Side-chain replacements in a minibinder against the bacterial UPF0235 protein NCTC10738_00227

Target sequence: MKAVSWEQQDLLLNLYIQPKASRDQLVGLHGEEFKVAITAPPVDGKANAHLTKYLSKAFKVPKGQIAIVKGELGRHKQVRIEAPKILPAEIEALL

Starting binder, 88 residues: SERERIIKELLREKLREIEEVYRAKLGELKDEGFRKKLEKKFEEIRRTFERAIEHKAHKLSEEDVLDMYEYHLEWFLPAFEELKRAEQ

Co-folded model of the target and the binder:
Amino acid sequence: MKAVSWEQQDLLLNLYIQPKASRDQLVGLHGEEFKVAITAPPVDGKANAHLTKYLSKAFKVPKGQIAIVKGELGRHKQVRIEAPKILPAEIEALL
Amino acid sequence: SERERIIKELLREKLREIEEVYRAKLGELKDEGFRKKLEKKFEEIRRTFERAIEHKAHKLSEEDVLDMYEYHLEWFLPAFEELKRAEQ
């Protein structure tokens, strides 16, 4: 399983989410997943909304082009980003 | 469905486990203000699990429930430690 891979024009991310972080960060590989630290709590959908916003900024895509495909309520999440044109260096390095 | 019932029971079991952790950690705090802050955090977890039981069980696996359990503890325990440090 790859932490980051292409499905045609879409980017698939297998993420390990670290909650209760001091800042949002694209950290790096964590096993077969890519670790993302976030400041938002896991409750009330706050973590997912925050993650989507963070990835929207990092990949410069509208939030509507980002979907959490698996792991909505957990820390192991699969995210699809539709047709990103810009990749953060930490992500590009893994392709 | 039977699968959905099993998932709901597992969610309830894991919530009870988190509640046991909460009550033990609550007993370690002396300040009423910090105790109330911890209580509020646990109630947010309780609501999240209760909503999952009511609205999400049909699309969760047992692995998803265990992941959810660990995720909330990984948030809750450091939050408790911050409160305990503030008490000194």

The site on NCTC10738_00227 consists mostly of loops, which present Pro19 and Lys20, Pro41 to Asp44, and Glu72 to Arg75. The binder's third helix lays aromatic rings against the target's prolines and acidic side chains against its Lys20 and Arg75, while the second helix reaches target Val43, Asp44 and Glu72. All structures here, and all gains, losses and ties, are computed rather than measured. Each mutant is built on and compared with the best design so far, called the incumbent.

The first mutant has leucine in place of Thr48, which hydrogen-bonds to the backbone of target Asp44, and valine in place of Leu60, which rests on target Leu73. The pair is predicted to be very harmful to binding. Leu48 meets target Val43 but cannot supply the hydrogen bond, and the shorter Val60 hardly reaches target Leu73. Either change could contribute, and neither is kept.

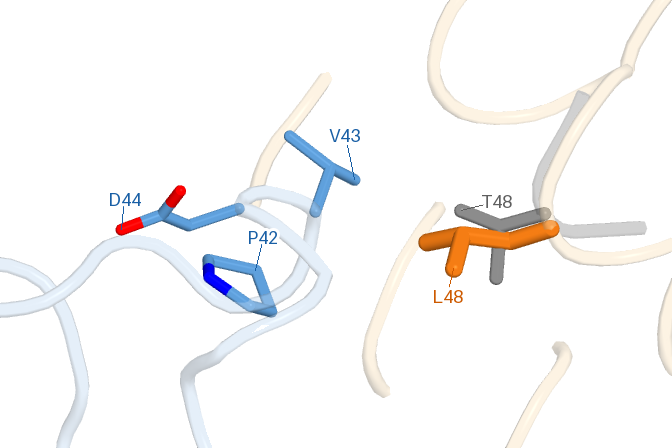
Leucine in place of Thr48 near target Pro42, Val43 and Asp44, with the old side chain gray, the new one orange and target residues blue. These views use one predicted model apiece and draw its polar contacts as dashes; the discussion ignores those that don't recur across predictions.

Next, aspartate replaces Glu44, which touches target Val43 and pairs with Lys46, and phenylalanine replaces Trp75, which covers target Pro19, Lys20, Pro41 and Pro42. The change seems to hurt modelled binding badly. Phe75 misses target Pro19, and the salt bridges to target Lys46 and Lys20 disappear, suggesting that the smaller side chains span this surface less well.

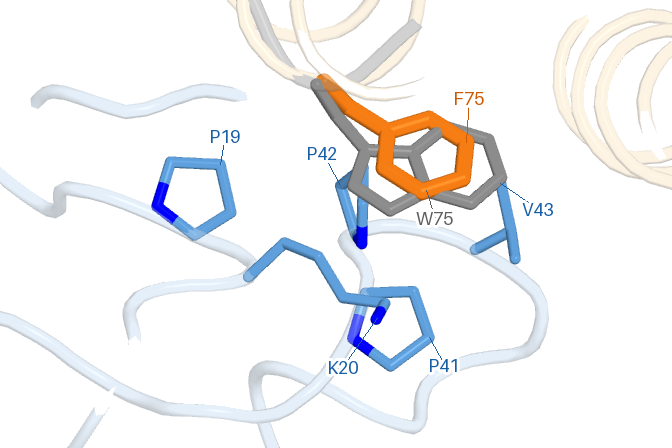
Phenylalanine in place of Trp75, with target Pro19, Lys20, Pro41 and Pro42.

Asparagine in place of Glu44 and isoleucine in place of Thr48, both near target Asp44, accompany arginine in place of Glu74, which touches target Pro19 and pairs with Arg75. The expected result is a much looser binder. No reliable bound arrangement emerges; repulsion between the new arginine and target Arg75 is one possible cause.

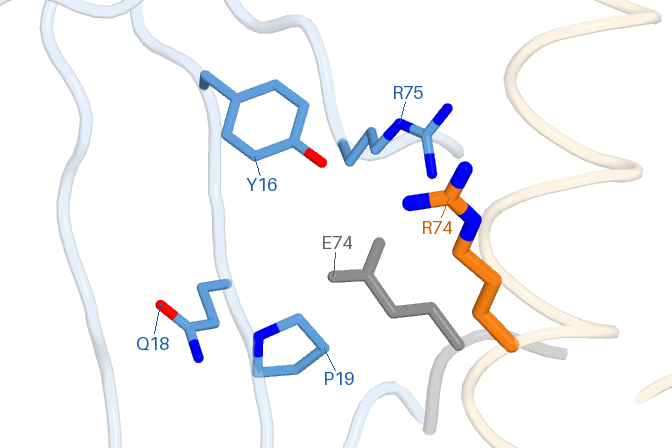
Arginine in place of Glu74, with target Pro19 and Arg75.

Glutamate replaces Gly27 and arginine replaces Lys40, neither a steady contact, while leucine replaces His72, which lies against target Pro42. Applied to the incumbent, these strongly disfavor predicted binding. The binder cannot be placed with confidence. Only His72 was at the interface, but its part cannot be separated from the others.

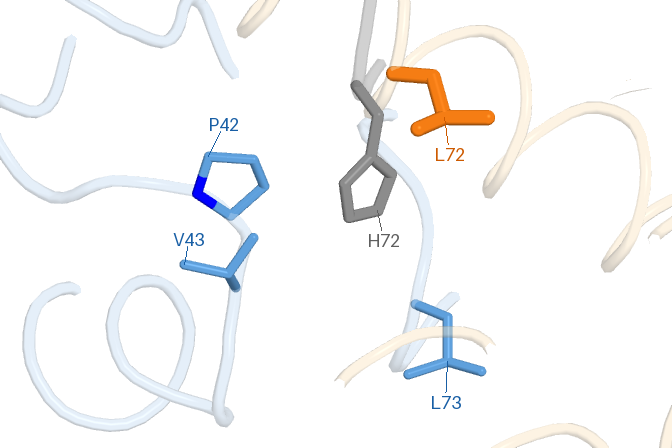
Leucine in place of His72, overlaid on the earlier pose, with target Pro42, Val43 and Leu73.

Another mutant puts isoleucine in place of Glu44, beside target Val43, glutamine in place of Leu60, beside target Leu73, and arginine in place of Tyr71, which nestles among target Ile17, Pro19, Pro42, Gly74 and Arg75. It is computed to be far worse than the incumbent, and its docking is uncertain. A positive charge plausibly fits poorly in a largely nonpolar hollow bordered by an arginine.

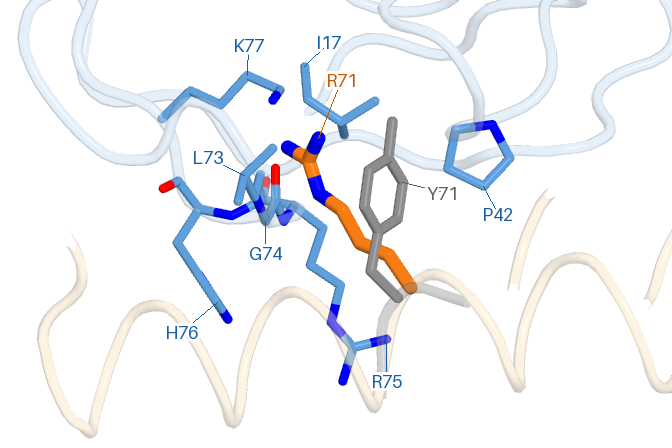
Arginine in place of Tyr71, overlaid on the earlier pose, with target Ile17, Pro42, Gly74 and Arg75.

Isoleucine in place of Met68, which touches target Leu73, comes with aspartate in place of Glu74 and tyrosine in place of Trp75, both of which touch target Pro19. For predicted binding, the set is harmful. Ile68 keeps target Leu73 and Asp74 keeps the salt bridge to target Arg75, but neither Asp74 nor Tyr75 reaches the proline. Although Tyr75 adds target Val43, lost salt bridges to target Lys20 and Lys46 may add to the cost.

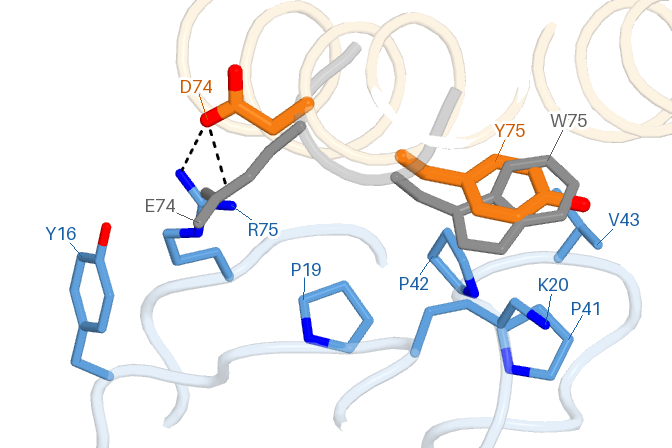
Tyrosine in place of Trp75 and aspartate in place of Glu74, with target Pro19, Lys20, Pro42 and Arg75.

Phenylalanine then replaces Lys56, the partner of target Glu72, serine replaces His72, next to target Pro42, and valine replaces Glu74, the partner of target Arg75. In the model, this appears to hurt greatly. No dependable complex results, perhaps because two charge pairs and a ring contact are removed at once.

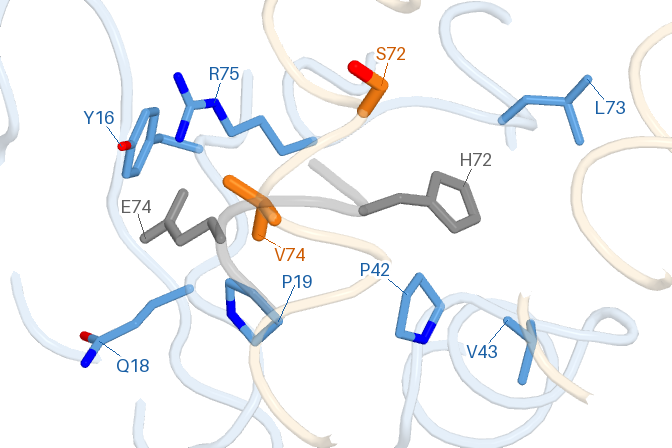
Valine in place of Glu74 and serine in place of His72, overlaid on the earlier pose, with target Pro19, Pro42 and Arg75.

Aspartate in place of Glu74 and tyrosine in place of Trp75, the neighbours of target Pro19, now join glycine in place of Pro78, which grazes target Lys20. This yields a binder predicted to be about equivalent to the incumbent, which stays. Asp74 pairs with target Arg75, Tyr75 covers only target Pro41 and Pro42, and Gly78 makes no steady contact. Removing a proline from the helix might offset the thinner interface.

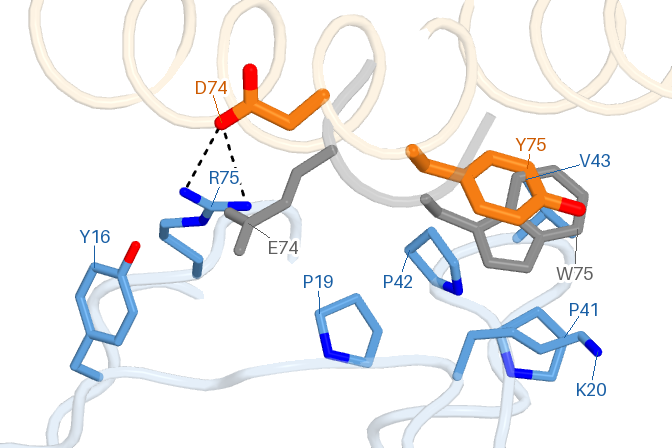
Tyrosine in place of Trp75 and aspartate in place of Glu74, with target Pro41, Pro42 and Arg75.

The following mutant combines leucine in place of His72, against target Pro42, with aspartate in place of Glu74, opposite target Arg75. Together they strongly disfavor computed binding, leaving no trustworthy geometry to inspect. Both mutants carrying Leu72 behave this way, hinting that leucine is a poor stand-in for the small polar ring, though neither tests it alone.

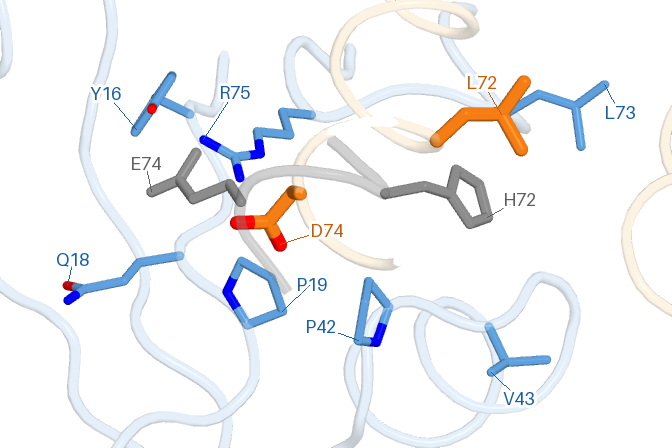
Aspartate in place of Glu74 and leucine in place of His72, with target Pro19, Pro42 and Arg75.

Glutamine replaces Leu66, which has no steady target contact, and phenylalanine replaces Tyr71, in the hollow by target Ile17, Pro19 and Pro42. Against the incumbent, the prediction is better, and both replacements are carried forward. Phe71 retains the tyrosine's contacts and adds target Ala47, while binder Asp67 gains a salt bridge to target Arg75. The ring may seat differently without its hydroxyl, but Gln66 could also contribute.

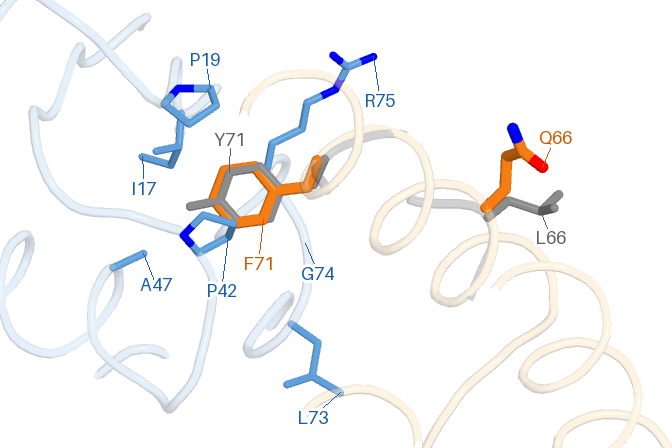
Phenylalanine in place of Tyr71 and glutamine in place of Leu66, with target Ile17, Pro19, Pro42 and Ala47.

On this new incumbent, valine replaces Thr48, the hydrogen-bond partner of target Asp44, and tyrosine returns in place of Phe71, which reaches target Ala47. The modelled effect on binding is very harmful. Val48 trades the hydrogen bond for contact with target Val43, and Tyr71 exchanges target Ala47 for Leu73. As in the first mutant, a purely nonpolar side chain at binder position 48 may suit the nearby target backbone poorly.

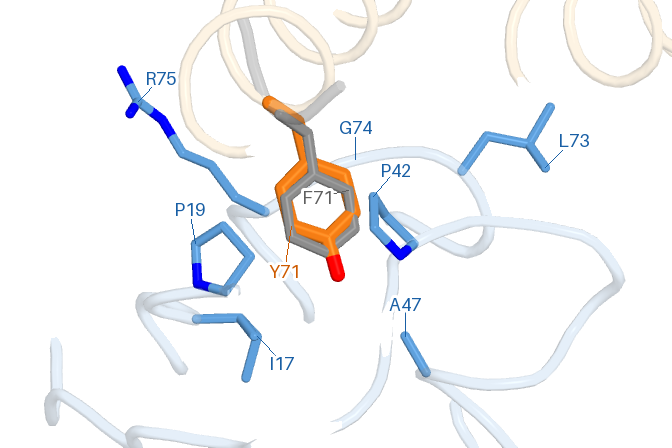
Tyrosine in place of Phe71, with target Ile17, Pro42, Ala47 and Leu73.

Tyrosine in place of Ile45, which only brushes target Val43, is paired with arginine in place of Glu74, the partner of target Arg75. The change seems to hurt predicted binding severely, and the binder finds no settled position. Charge reversal is again a candidate cause, as is crowding by the larger ring.

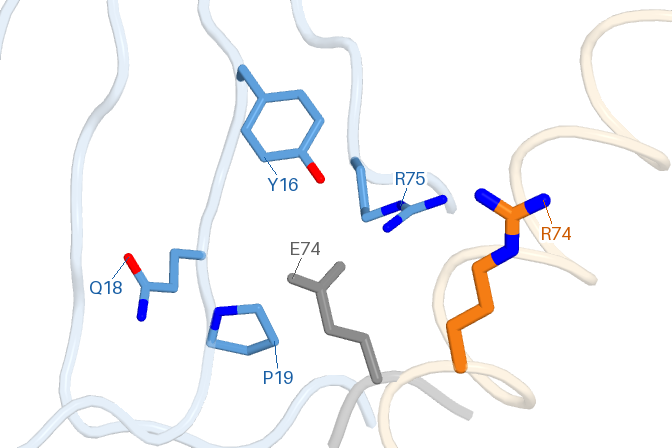
Arginine in place of Glu74, with target Tyr16, Gln18, Pro19 and Arg75.

Alanine next replaces Ile45, at the edge of target Val43, and tyrosine replaces Glu82, which forms a salt bridge with target Lys20. These give a far looser binder in the computation. The bound structure is too uncertain to interpret, but tyrosine cannot preserve the charge pair, and alanine might weaken the binder's own packing.

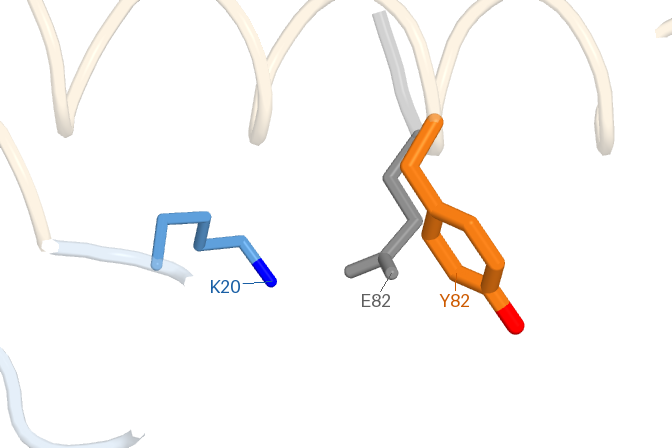
Tyrosine in place of Glu82, overlaid on the earlier pose, with target Lys20.

In the second helix, aspartate replaces Glu44, which pairs with target Lys46, threonine replaces Ile45, near target Val43, and glycine replaces Lys56, which engages target Glu72 and Leu73. Applied to the incumbent, they are expected to disfavor binding strongly. Gly56 holds neither partner, the bridge to target Lys46 goes, and binder Thr48 loses its hydrogen bond. A new salt bridge from binder Arg47 to target Asp44 apparently cannot compensate.

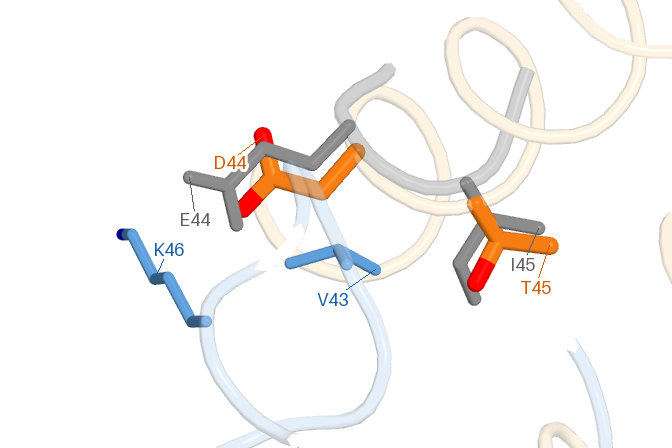
Aspartate in place of Glu44 and threonine in place of Ile45, with target Val43 and Lys46.

Glutamate replaces Lys37, which has no steady contact, tyrosine replaces Phe71, in the hollow by target Pro19 and Pro42, and isoleucine replaces Pro78, which skims target Lys20. The mutant is computed to be better than the incumbent, and all three replacements are kept. Binder Ile78 and Ala79 now lie against target Lys20, although the hydrogen bond from binder Thr48 and two salt bridges to target Arg75 lapse. A more regular helix and fuller cover of the lysine may explain the gain, but no replacement is isolated.

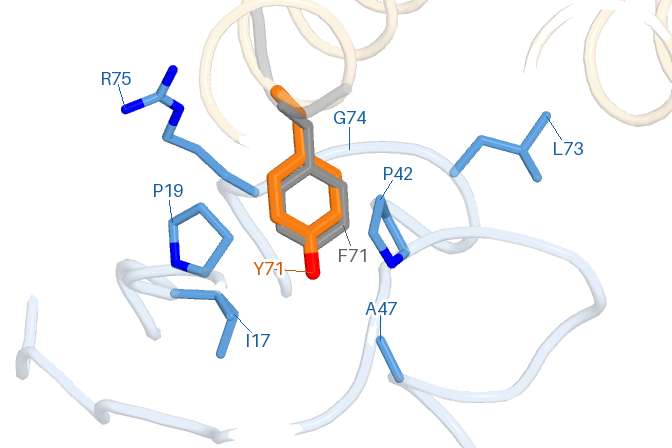
Tyrosine in place of Phe71, with target Ile17, Pro19, Pro42 and Ala47.

Alanine in place of binder Glu20, which has no lasting target contact, accompanies aspartate in place of Glu74, which meets target Pro19 and Arg75. For predicted binding this is essentially inconsequential, and neither is retained. Asp74 gives up the proline but keeps the salt bridge, suggesting that charge matters more than length here.

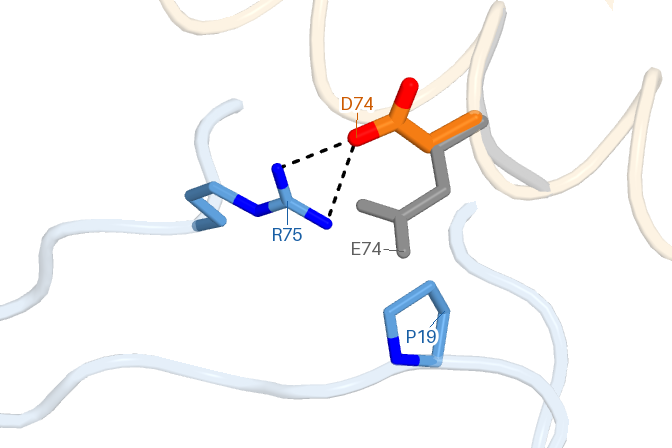
Aspartate in place of Glu74, with target Pro19 and Arg75.

Lysine replaces Arg51, now paired with target Asp44, tyrosine replaces His72, on target Pro42, and tryptophan replaces Glu74, paired with target Arg75. The combination appears to hurt computed binding greatly. No convincing complex forms, possibly because two bulky rings crowd the interface while an acidic partner is removed.

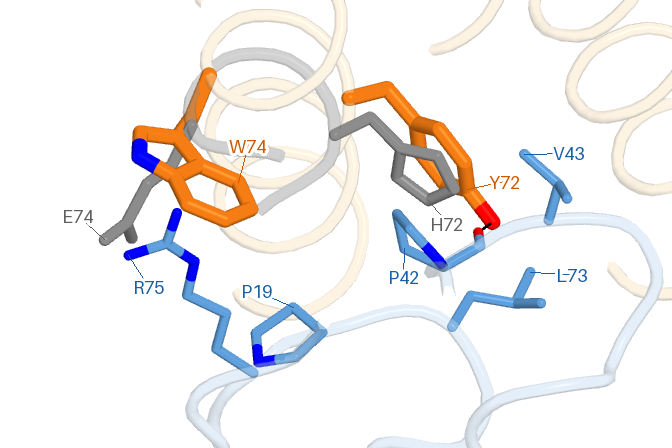
Tyrosine in place of His72 and tryptophan in place of Glu74, with target Pro19, Pro42 and Arg75.

Alanine replaces Lys41, which lacks a steady contact, isoleucine replaces Met68, on target Leu73, and valine replaces Ala79, on target Lys20. The predicted result is a looser binder. Ile68 and Val79 keep those partners, while binder Leu60 leaves target Leu73 and binder Trp75 gains target Val43. These contacts do not readily explain the decline.

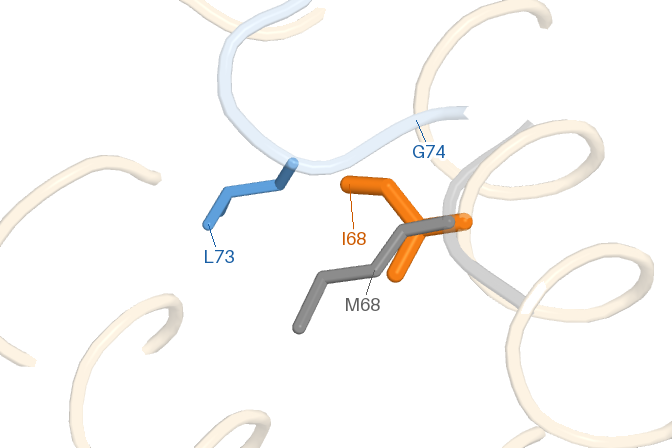
Isoleucine in place of Met68, with target Leu73 and Gly74.

Glycine in place of Glu44, which touches target Val43 and sits near the like-charged target Asp44, joins isoleucine in place of Met68, on target Leu73, and aspartate in place of Glu74, on target Pro19 and Arg75. Applied to the incumbent, the three favor modelled binding and are adopted. Gly44 scarcely touches the target, Ile68 keeps its partner, and Asp74 both leans on and pairs with target Arg75. Binder Leu60 and Trp75 change contacts as in the preceding mutant. Relief of repulsion from target Asp44 is a plausible reason, though glycine is not tested alone.

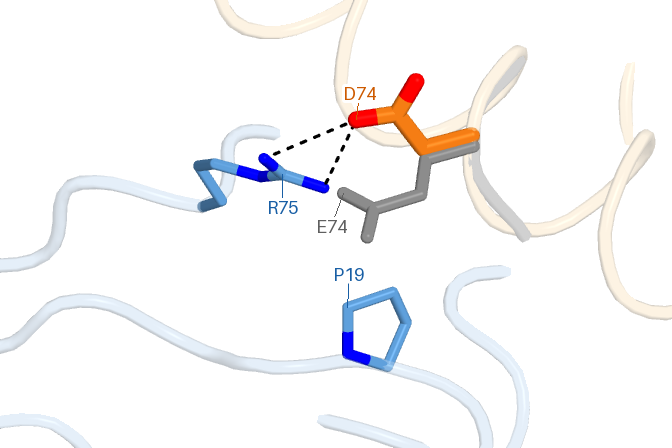
Aspartate in place of Glu74, beside target Pro19 and Arg75.

This mutant is the best overall and is predicted to bind far better than the starting design, with a confidently modelled interface. It carries Glu37, Gly44, Gln66, Ile68, Asp74 and Ile78, and position 71 is tyrosine once more.

Final binder: SERERIIKELLREKLREIEEVYRAKLGELKDEGFRKELEKKFEGIRRTFERAIEHKAHKLSEEDVQDIYEYHLDWFLIAFEELKRAEQ

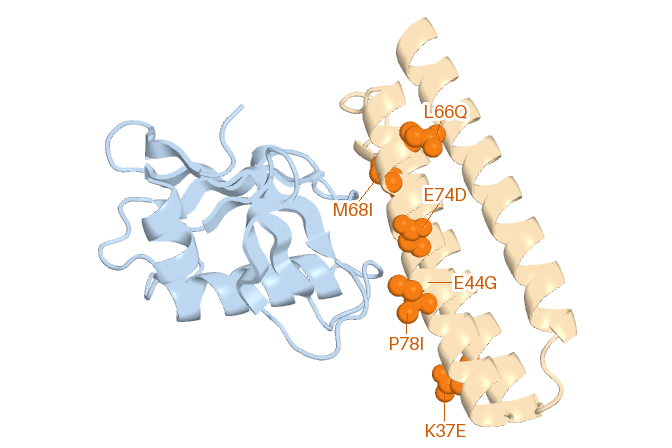
The whole final complex, with the target pale blue, the binder pale orange and side chains that differ from the start as orange spheres.

The predictions favor a binder whose third helix carries the interface. They call for tyrosine or phenylalanine at binder position 71, among target Ile17, Pro19 and Pro42, with histidine at 72 against target Pro42 and a broad aromatic ring at 75, tryptophan in the best design, across the target's prolines. An acid of either length at binder position 74 pairs with target Arg75, while binder Asp67, never varied, hydrogen-bonds to the backbone of target Arg75 and His76. Binder Ile78, Ala79 and Glu82 offer target Lys20 both nonpolar cover and an opposite charge, and methionine or isoleucine at 68 covers target Leu73.

On the second helix, the favored design sets Arg47 and Lys56 against target Asp44 and Glu72, keeps threonine at 48 and needs no acid at 44. The predictions argue against arginine at binder position 71, non-acidic residues at 74, nonpolar residues at 48, and replacing Ile45, Lys56, His72 or Glu82. Every mutant combines replacements, so these preferences are inferences, firmest where several mutants agree, as at binder positions 72 and 74.